# Fitting a minibinder to a leucine-rich strand edge

An exposed β-strand edge poses two chemical problems at once: its backbone needs hydrogen-bond partners, and its side chains need suitable neighbours on both faces of the sheet. The site on this target, the Replication-relaxation protein from an Acidobacteriota bacterium, presents four consecutive leucines with basic residues at one end and mostly acidic ones at the other. The structures and binding effects described here are all model predictions, and experiments might show otherwise.

Target sequence: MNRRSQISSLPIHTHYFIGAWIFVSIRFSKRLLLLDERSDDFLKTLVYLGGYCTIEQAQKLGLANSATRVVARLEALKQSGFLKQIAHYPVVYQVTGSATRLVGSDLMARRQRTPLTIRCRLLGVNFYLEAKAWPADFILDHAKKTALLNGVGCPTEALPHIGGQPYLWQEFVLRRDDGTICVAAVDRVHDTAKYQTRTLAQRYSCVLEQLPSQFRLIVAVASNRRVELYRKWAAEPIARPFTHETLQPYRVKALLPQVQISHEEKMG

Starting minibinder, 75 residues: MEVTIPAEQVSNETLRKTIFAFAQAIGITGVNVTVTDEMIVILKSEDDDFTLETFQERVEISQNDDGSVTIREKN

Predicted complex (target, then binder):
């Protein structure tokens, strides 16, 4: 015993390779972290909004009351491994896989999206920030969105999918106080408004047919030109059964920044 | 105070429940616990006197050689 104990008594955090004994000290493999409710609520909301934000958006989402405190809290979340910085001008943060696991979300955060996709997600955050003052409840939880849409006649098969799973990260569901259900899709500026109008009309036609007076489509857009295009196409046969009254653009007032991707070495 | 979770019962859920109950038992209230594969997260309320250092000064969590997990109060 003692001779073996002497061989194994080395404080080994490394492995000997050539015929040597491998001794691994037992340690608790999980990191212990403290998180306050404000930061937890922020991470949950950000994951539900698609995982990207600017500093200004983080402030408006309630992370802190001043820009200085927001930056300090974002850096703390980054150092804790919940965020990474993916752009500098403007500064943009993305959630990490650790953040999505903390929230219990299947949002894919390991892969950084293209600049155009990131801009669409930032537009979605701006839409949320403006529309949350409406007399309506936002349904952000992905499973609850799916369940509500199933309950009003949209089968899961009709919803957008990625990897065989429903993908509603850029489609918001709202229940207005008057009982009207709205789906708000974020404008994909790299697609034509014609194509998107046709796609949305086809996707949600079953809900309008079931709830003709209590369902509306909204397209959140970043420019007056896109407003004009969606108004044009909502009046055309490709939008049917939707009309200019049941499919409407919403002009998001907050400006949408250009995003330039930066490289950041992993911290660790 | 000390609690040990047998190795065959160690899971994220048993860790969550046991750490939460242990914190309550030693007077650390106003916290919740979330456990993932890589993290134990102590979620504090807006109570201004509680910090990670305060939790670590009072509570030790360790995994034993047999894979069991011991949670103990530091005194």
């Amino acid at each position: 015993m003692n001779r073996r104990s002497q061989i194994s008594s080395l404080p080994i955090h490394t492995h000997y390779f050539i015929g040597a004994w491998i001794f691994v000290s037992i340690r608790f493999s999980k990191r212990l972290l403290l998180l306050d409710e404000r930061s937890d609520d922020f991470l949950k909301t950000l994951v539900y909004l698609g995982g990207y934000c600017t500093i200004e958006q983080a402030q408006k989402l309630g992370l802190a009351n001043s820009a200085t405190r927001v930056v300090a809290r974002l850096e703390a979340l980054k150092q804790s491994g919940f965020l990474k910085q993916i752009a500098h001008y403007p500064v943009v943060y993305q959630v990490t896989g650790s953040a999505t696991r903390l929230v219990g979300s299947d949002l894919m955060a390991r892969r950084q999206r293209t600049p155009l996709t990131i801009r669409c997600r930032l537009l979605g955050v701006n839409f949320y920030l403006e529309a949350k003052a409406w007399p309506a409840d936002f349904i952000l939880d992905h499973a609850k969105k799916t369940a509500l849409l199933n309950g009003v006649g949209c089968p899961t098969e009709a919803l957008p999918h990625i990897g065989g799973q429903p993908y509603l990260w850029q489609e918001f569901v709202l229940r207005r106080d008057d009982g009207t259900i709205c789906v708000a899709a974020v404008d994909r500026v790299h697609d034509t408004a014609k194509y998107q109008t046709r796609t949305l009309a086809q996707r949600y036609s079953c809900v309008l047919e079931q709830l003709p007076s209590q369902f509306r489509l909204i397209v959140a857009v970043a420019s007056n030109r896109r407003v004009e295009l969606y108004r044009k196409w909502a009046a055309e046969p490709i939008a049917r059964p939707f009309t200019h009254e049941t499919l409407q653009p919403y002009r998001v007032k907050a400006l949408l920044p250009q995003v330039q991707i930066s490289h950041e070495e992993k911290m660790g | 105070m000390e609690v040990t979770i047998p190795a065959e019962q160690v899971s994220n859920e048993t860790l969550r429940k046991t750490i939460f109950a242990f914190a309550q038992a030693i007077g650390i209230t106003g916290v919740n616990v979330t456990v993932t594969d890589e993290m134990i997260v102590i979620l504090k309320s807006e109570d201004d006197d509680f910090t990670l250092e305060t939790f670590q000064e009072r509570v030790e969590i360790s995994q034993n050689d047999d894979g069991s997990v011991t949670i103990r109060e530091k005194n």

The binder's third strand pairs with the target's leucine stretch, L32 to L35. Each mutant is made from, and compared with, the best design so far, called the template.

## D65E

Here D65E is examined, which lengthens a binder loop aspartate that has no steady contact with the target. Predicted binding is diminished by it.

The mutant cannot be placed reliably on the target, so there are no contacts to explain the cost of one extra methylene. The starting design remains the template.

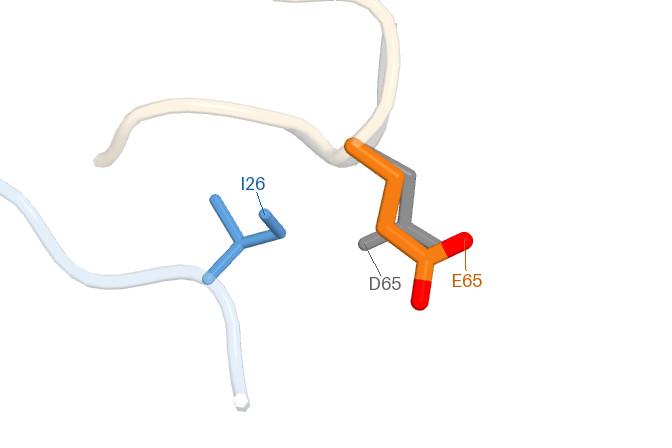
D65E is laid onto the earlier design's pose near target I26, with the old side chain gray, the new one orange and target residues blue. Dashes in these pictures mark polar contacts in a single prediction; the description keeps to bonds found in a majority of the models.

## S45R

Binder S45, in the loop after the third strand, only grazes target E37. With S45R in place, predicted binding rises.

The arginine lies against target E37, and neighbouring binder E46 gains packing and a salt bridge with target R38. A long, positive side chain probably suits this acidic end of the site, where it may also ease repulsion between binder E46 and target E37. S45R is carried forward.

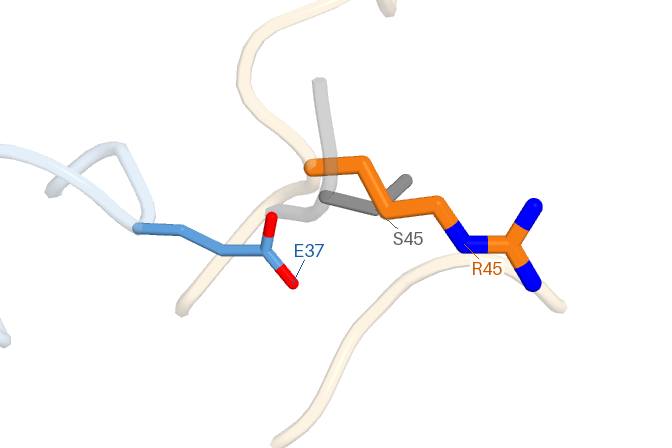
S45R is shown beside target E37, with the old binder laid onto the new pose.

## D37N + E53R

Binder D37, in the loop before the third strand, shares a hydrogen bond with target K30 that involves the backbone. Binder E53, on the second helix, makes no lasting target contact. When D37N and E53R are combined, computed binding goes down sharply.

No dependable bound arrangement emerges. Losing the aspartate may unsettle the turn, or the added positive charge may be unwelcome near target K30 and R31, but the two substitutions cannot be judged separately. Neither is kept.

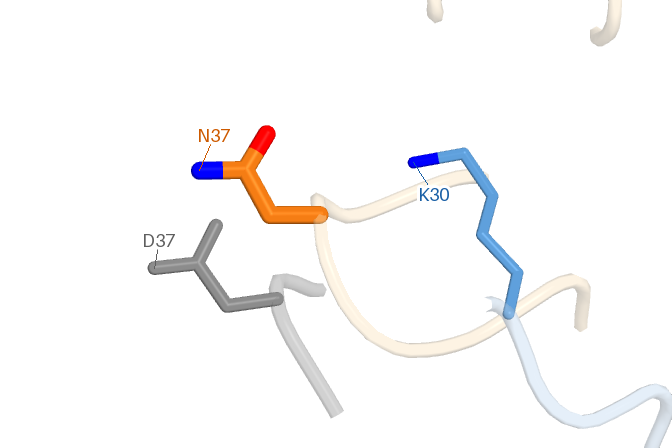
The D37N substitution is shown with target K30.

## L43I

Binder L43 sits on the third strand, against target L35, D36 and D40. The L43I mutant is predicted to be a stronger binder than the template.

The isoleucine contacts target E37 and D40. Its β-branched side chain favors an extended backbone, so it may steady the pairing strand while remaining hydrophobic. The gain comes even though binder E46 loses its packing and salt bridge with target R38, which suggests that this ion pair is dispensable. L43I joins the template.

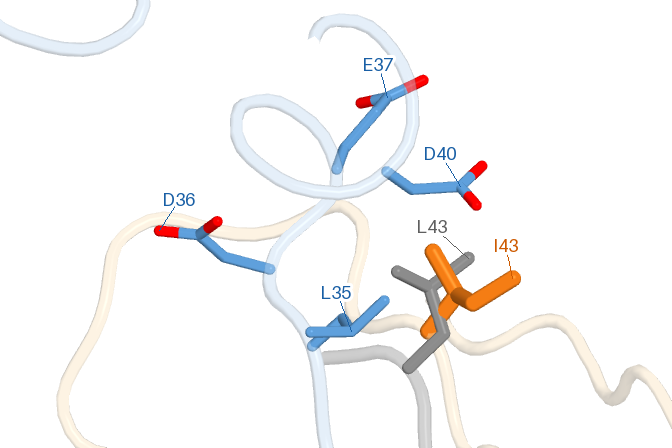
L43I is shown among target L35, D36, E37 and D40.

## M39Y

At the start of the third strand, binder M39 nestles against target L33, F82 and S98. Modelled engagement of the target by the M39Y mutant wanes.

The tyrosine keeps target L33 and F82, trades S98 for R31, and hydrogen-bonds to the backbone of target S80. Elsewhere, binder T36 reaches target L102 and binder E46 regains its bridge to target R38, while binder L52 loses target L33. The new contacts evidently do not compensate, perhaps because flexible methionine fits this spot better than a rigid ring. The template keeps M39.

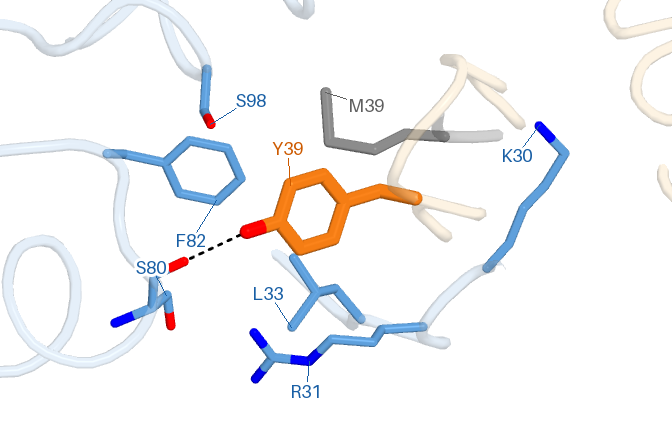
M39Y is shown with target K30, R31, L33, S80, F82 and S98.

## F50L + D65E

Here two binder loop substitutions are examined together: F50L, where phenylalanine rests on target L34, and D65E, where aspartate has no steady partner. Predicted binding is enhanced by the pair.

The smaller L50 still covers target L34, and E65 now reaches target I26. Binder L15 picks up target F28, while binder E46 touches target R38 and comes near the like-charged target D36. Since D65E alone is unfavorable in the starting design, a better fit of leucine against L34 is plausible, although this mutant does not isolate it. Both substitutions are carried forward.

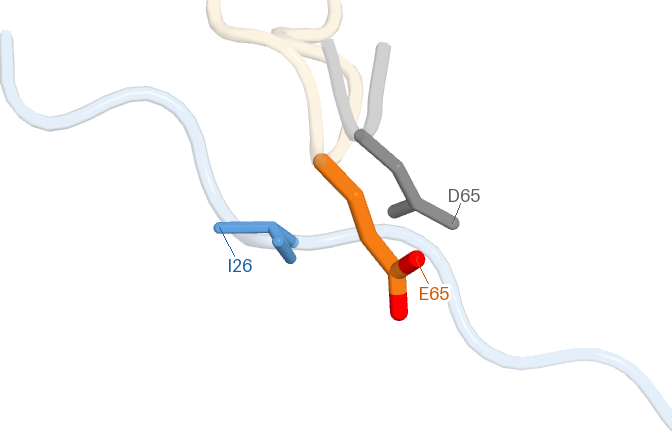
The D65E substitution is shown with target I26.

## V35W

Binder V35, on the second strand, leans against target K30. With V35W in place, predicted binding falls steeply.

The tryptophan finds no stable contact on the target. Binder T34 also loses target L102, and binder E65 loses target I26. The indole is probably too bulky for the valine's place and shifts the binder enough to disturb other contacts. V35 is retained.

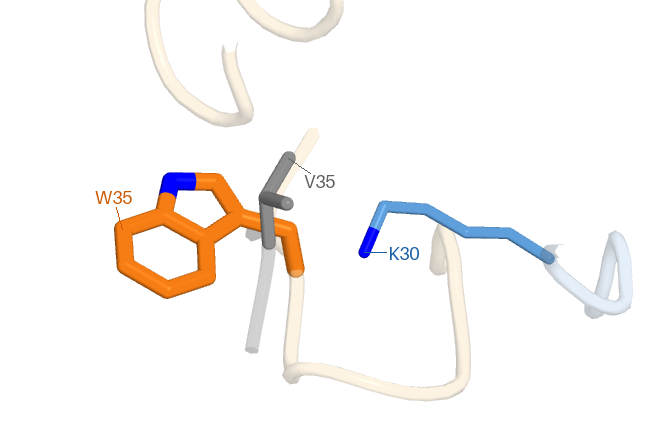
V35W is shown next to target K30.

## I40V + R45Y

Binder I40 pairs its backbone with target R31 and L33 and packs against target F28, K30 and L32. Binder R45 lies along target E37. For I40V + R45Y, expected binding goes down by a wide margin.

The mutant has no convincing position on the target. Valine removes a carbon from a well-packed position, and tyrosine removes a positive charge from beside an acidic patch. Either or both could be responsible, and the template is unchanged.

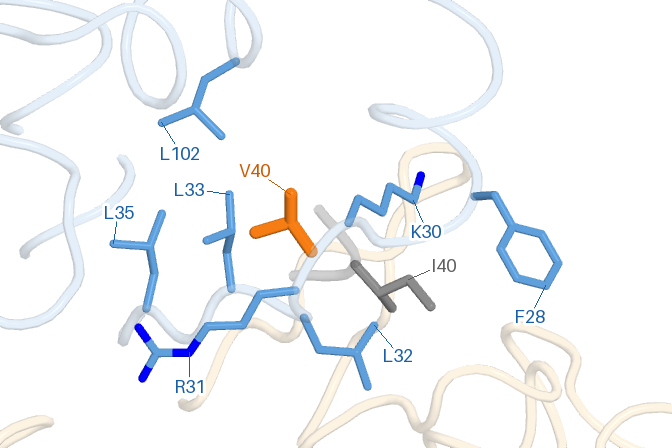
I40V is shown with target F28, K30, R31, L32, L33, L35 and L102.

## T34K

On the second strand, binder T34 touches L102 in a target helix. The T34K mutant is modelled as a stronger binder than the template.

The lysine preserves that contact and adds a salt bridge to target D40, while binder T36 also settles against target L102. Lysine seems suited to both jobs, since its methylenes can lie on the leucine while its amino group reaches the carboxylate. T34K enters the template.

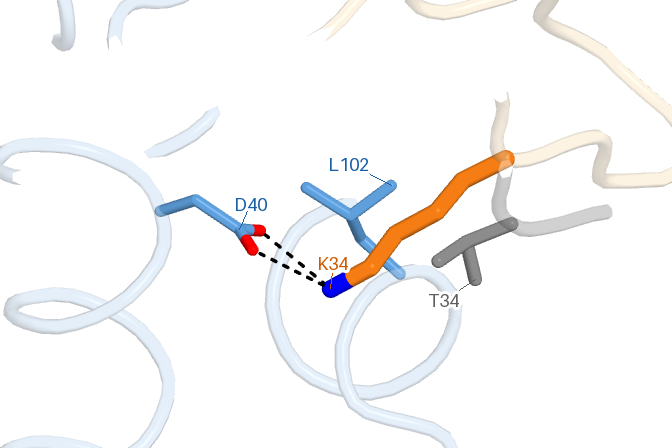
T34K is shown with target D40 and L102.

## I43N

In the current template, binder I43 contacts target L35, E37 and D40. Predicted engagement of the target by the I43N mutant wanes dramatically.

The asparagine holds on to target L35 alone. Next door, binder K44 loses both its packing on target D36 and its backbone hydrogen bond with target E37, and farther away binder L15 leaves target F28. Asparagine is polar and a poor strand former, so this end of the pairing probably frays. That fits the apparent preference for isoleucine over leucine, and I43 stays.

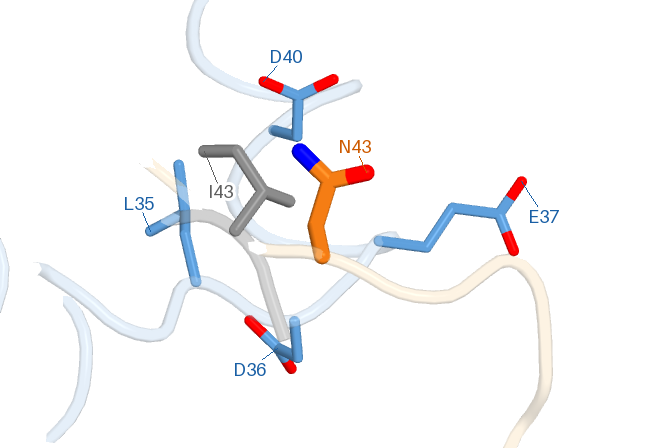
I43N is shown among target L35, D36, E37 and D40.

## L15R

Here L15R is examined, replacing a leucine on the binder's first helix that touches target F28 and K30. Computed binding is essentially unaffected by it.

The arginine still packs against target K30, despite their like charges, while binder I40, I61 and V69 all lose contact with target F28. These changes look unfavorable and do not explain the level outcome, though the target loop may be adaptable enough to absorb them. The template keeps L15.

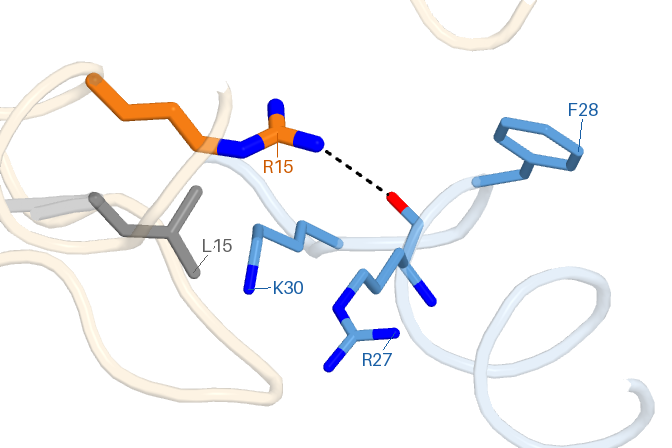
L15R is shown with target R27, F28 and K30.

## E65D

Binder E65 rests on target I26, and E65D restores the starting residue. With it in place, predicted binding stays about level.

The aspartate only brushes target F23, S25 and I26, and binder V69 loses target F28. The glutamate's contact with I26 therefore seems to be worth little, which points indirectly to F50L as the useful part of the earlier pair. The template retains E65.

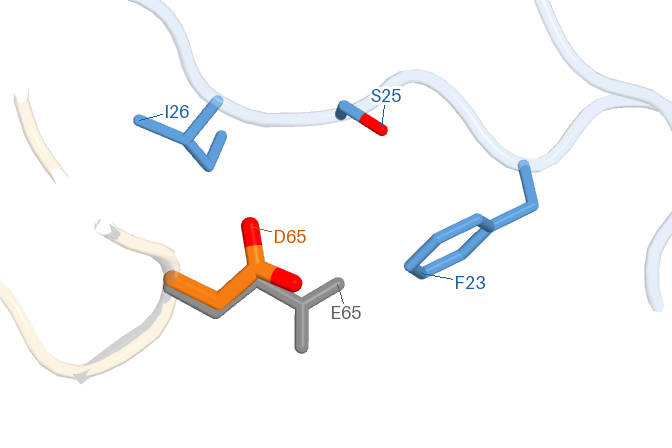
E65D is shown near target F23, S25 and I26, with the old binder laid onto the new pose.

## I42R

Binder I42 lies in the middle of the pairing strand, its backbone hydrogen-bonded to target L33 and L35 and its side chain against target L32 and L34. With the I42R substitution, modelled binding goes down drastically.

No trustworthy complex is obtained. The likely difficulty is that a long, charged side chain must shed water to sit among leucines that offer no polar partner in return. I42 is retained.

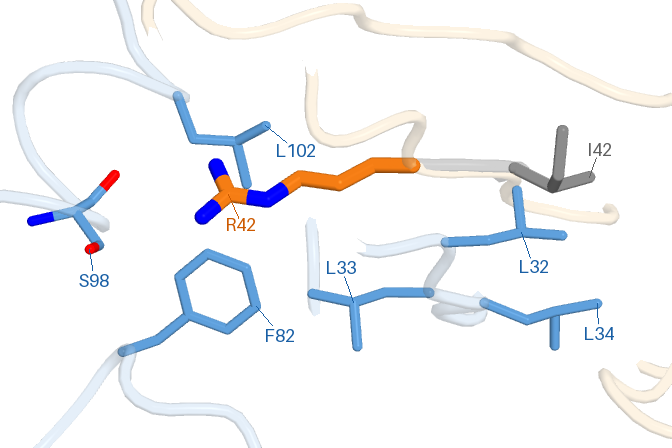
I42R is laid onto the earlier design's pose, with target L32, L33, L34, F82, S98 and L102.

## I42E

I42E puts a negative charge in place of the same binder isoleucine, over target L32 and L34. This mutant is predicted to be a far weaker binder than the template.

Its placement on the target is also uncertain. Because both signs of charge fare badly, the cause is probably lost hydrophobic packing and the cost of burying any charge here. The substitution is not kept.

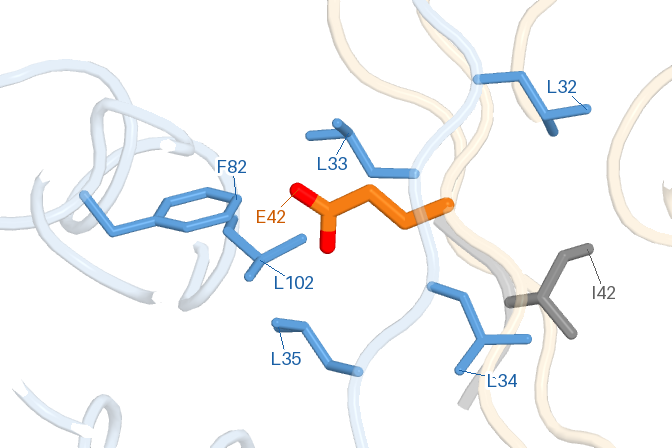
I42E is laid onto the earlier design's pose, with target L32, L33, L34, L35, F82 and L102.

## T34K + L43I + S45R + F50L + D65E

The best design overall carries these five substitutions. It is predicted to bind far better than the starting design, and its interface is modelled with confidence.

Final sequence: MEVTIPAEQVSNETLRKTIFAFAQAIGITGVNVKVTDEMIVIIKREDDDLTLETFQERVEISQNEDGSVTIREKN

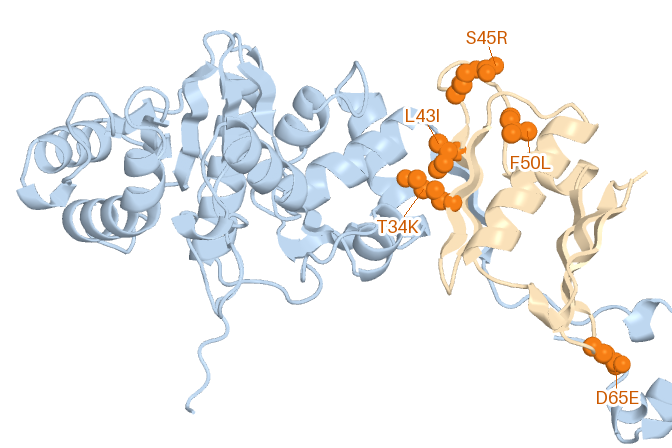
The whole final complex is shown with the target pale blue, the binder pale orange and the side chains that differ from the start as orange spheres.

## What this target wants from a binder

The predictions favor a binder strand that pairs with the target backbone from R31 to E37, through binder positions 40, 42 and 44, and covers the target's leucines with aliphatic side chains. Isoleucine is the best of the residues tried at binder positions 42 and 43, and methionine is preferred to tyrosine at 39. Binder I40 and L50 fit the same picture, although each is varied only alongside another substitution.

Around this core, the predictions favor long, positive side chains facing the acidic end of the site: lysine at binder position 34 for target D40, and arginine at 45 for target E37. Binder positions 15 and 65 appear more tolerant in the final design. The changes to avoid are a charge at binder position 42, a polar residue such as asparagine at 43, and a bulky ring at 35 or 39. The pairs D37N + E53R and I40V + R45Y are also strongly disfavored in the predictions.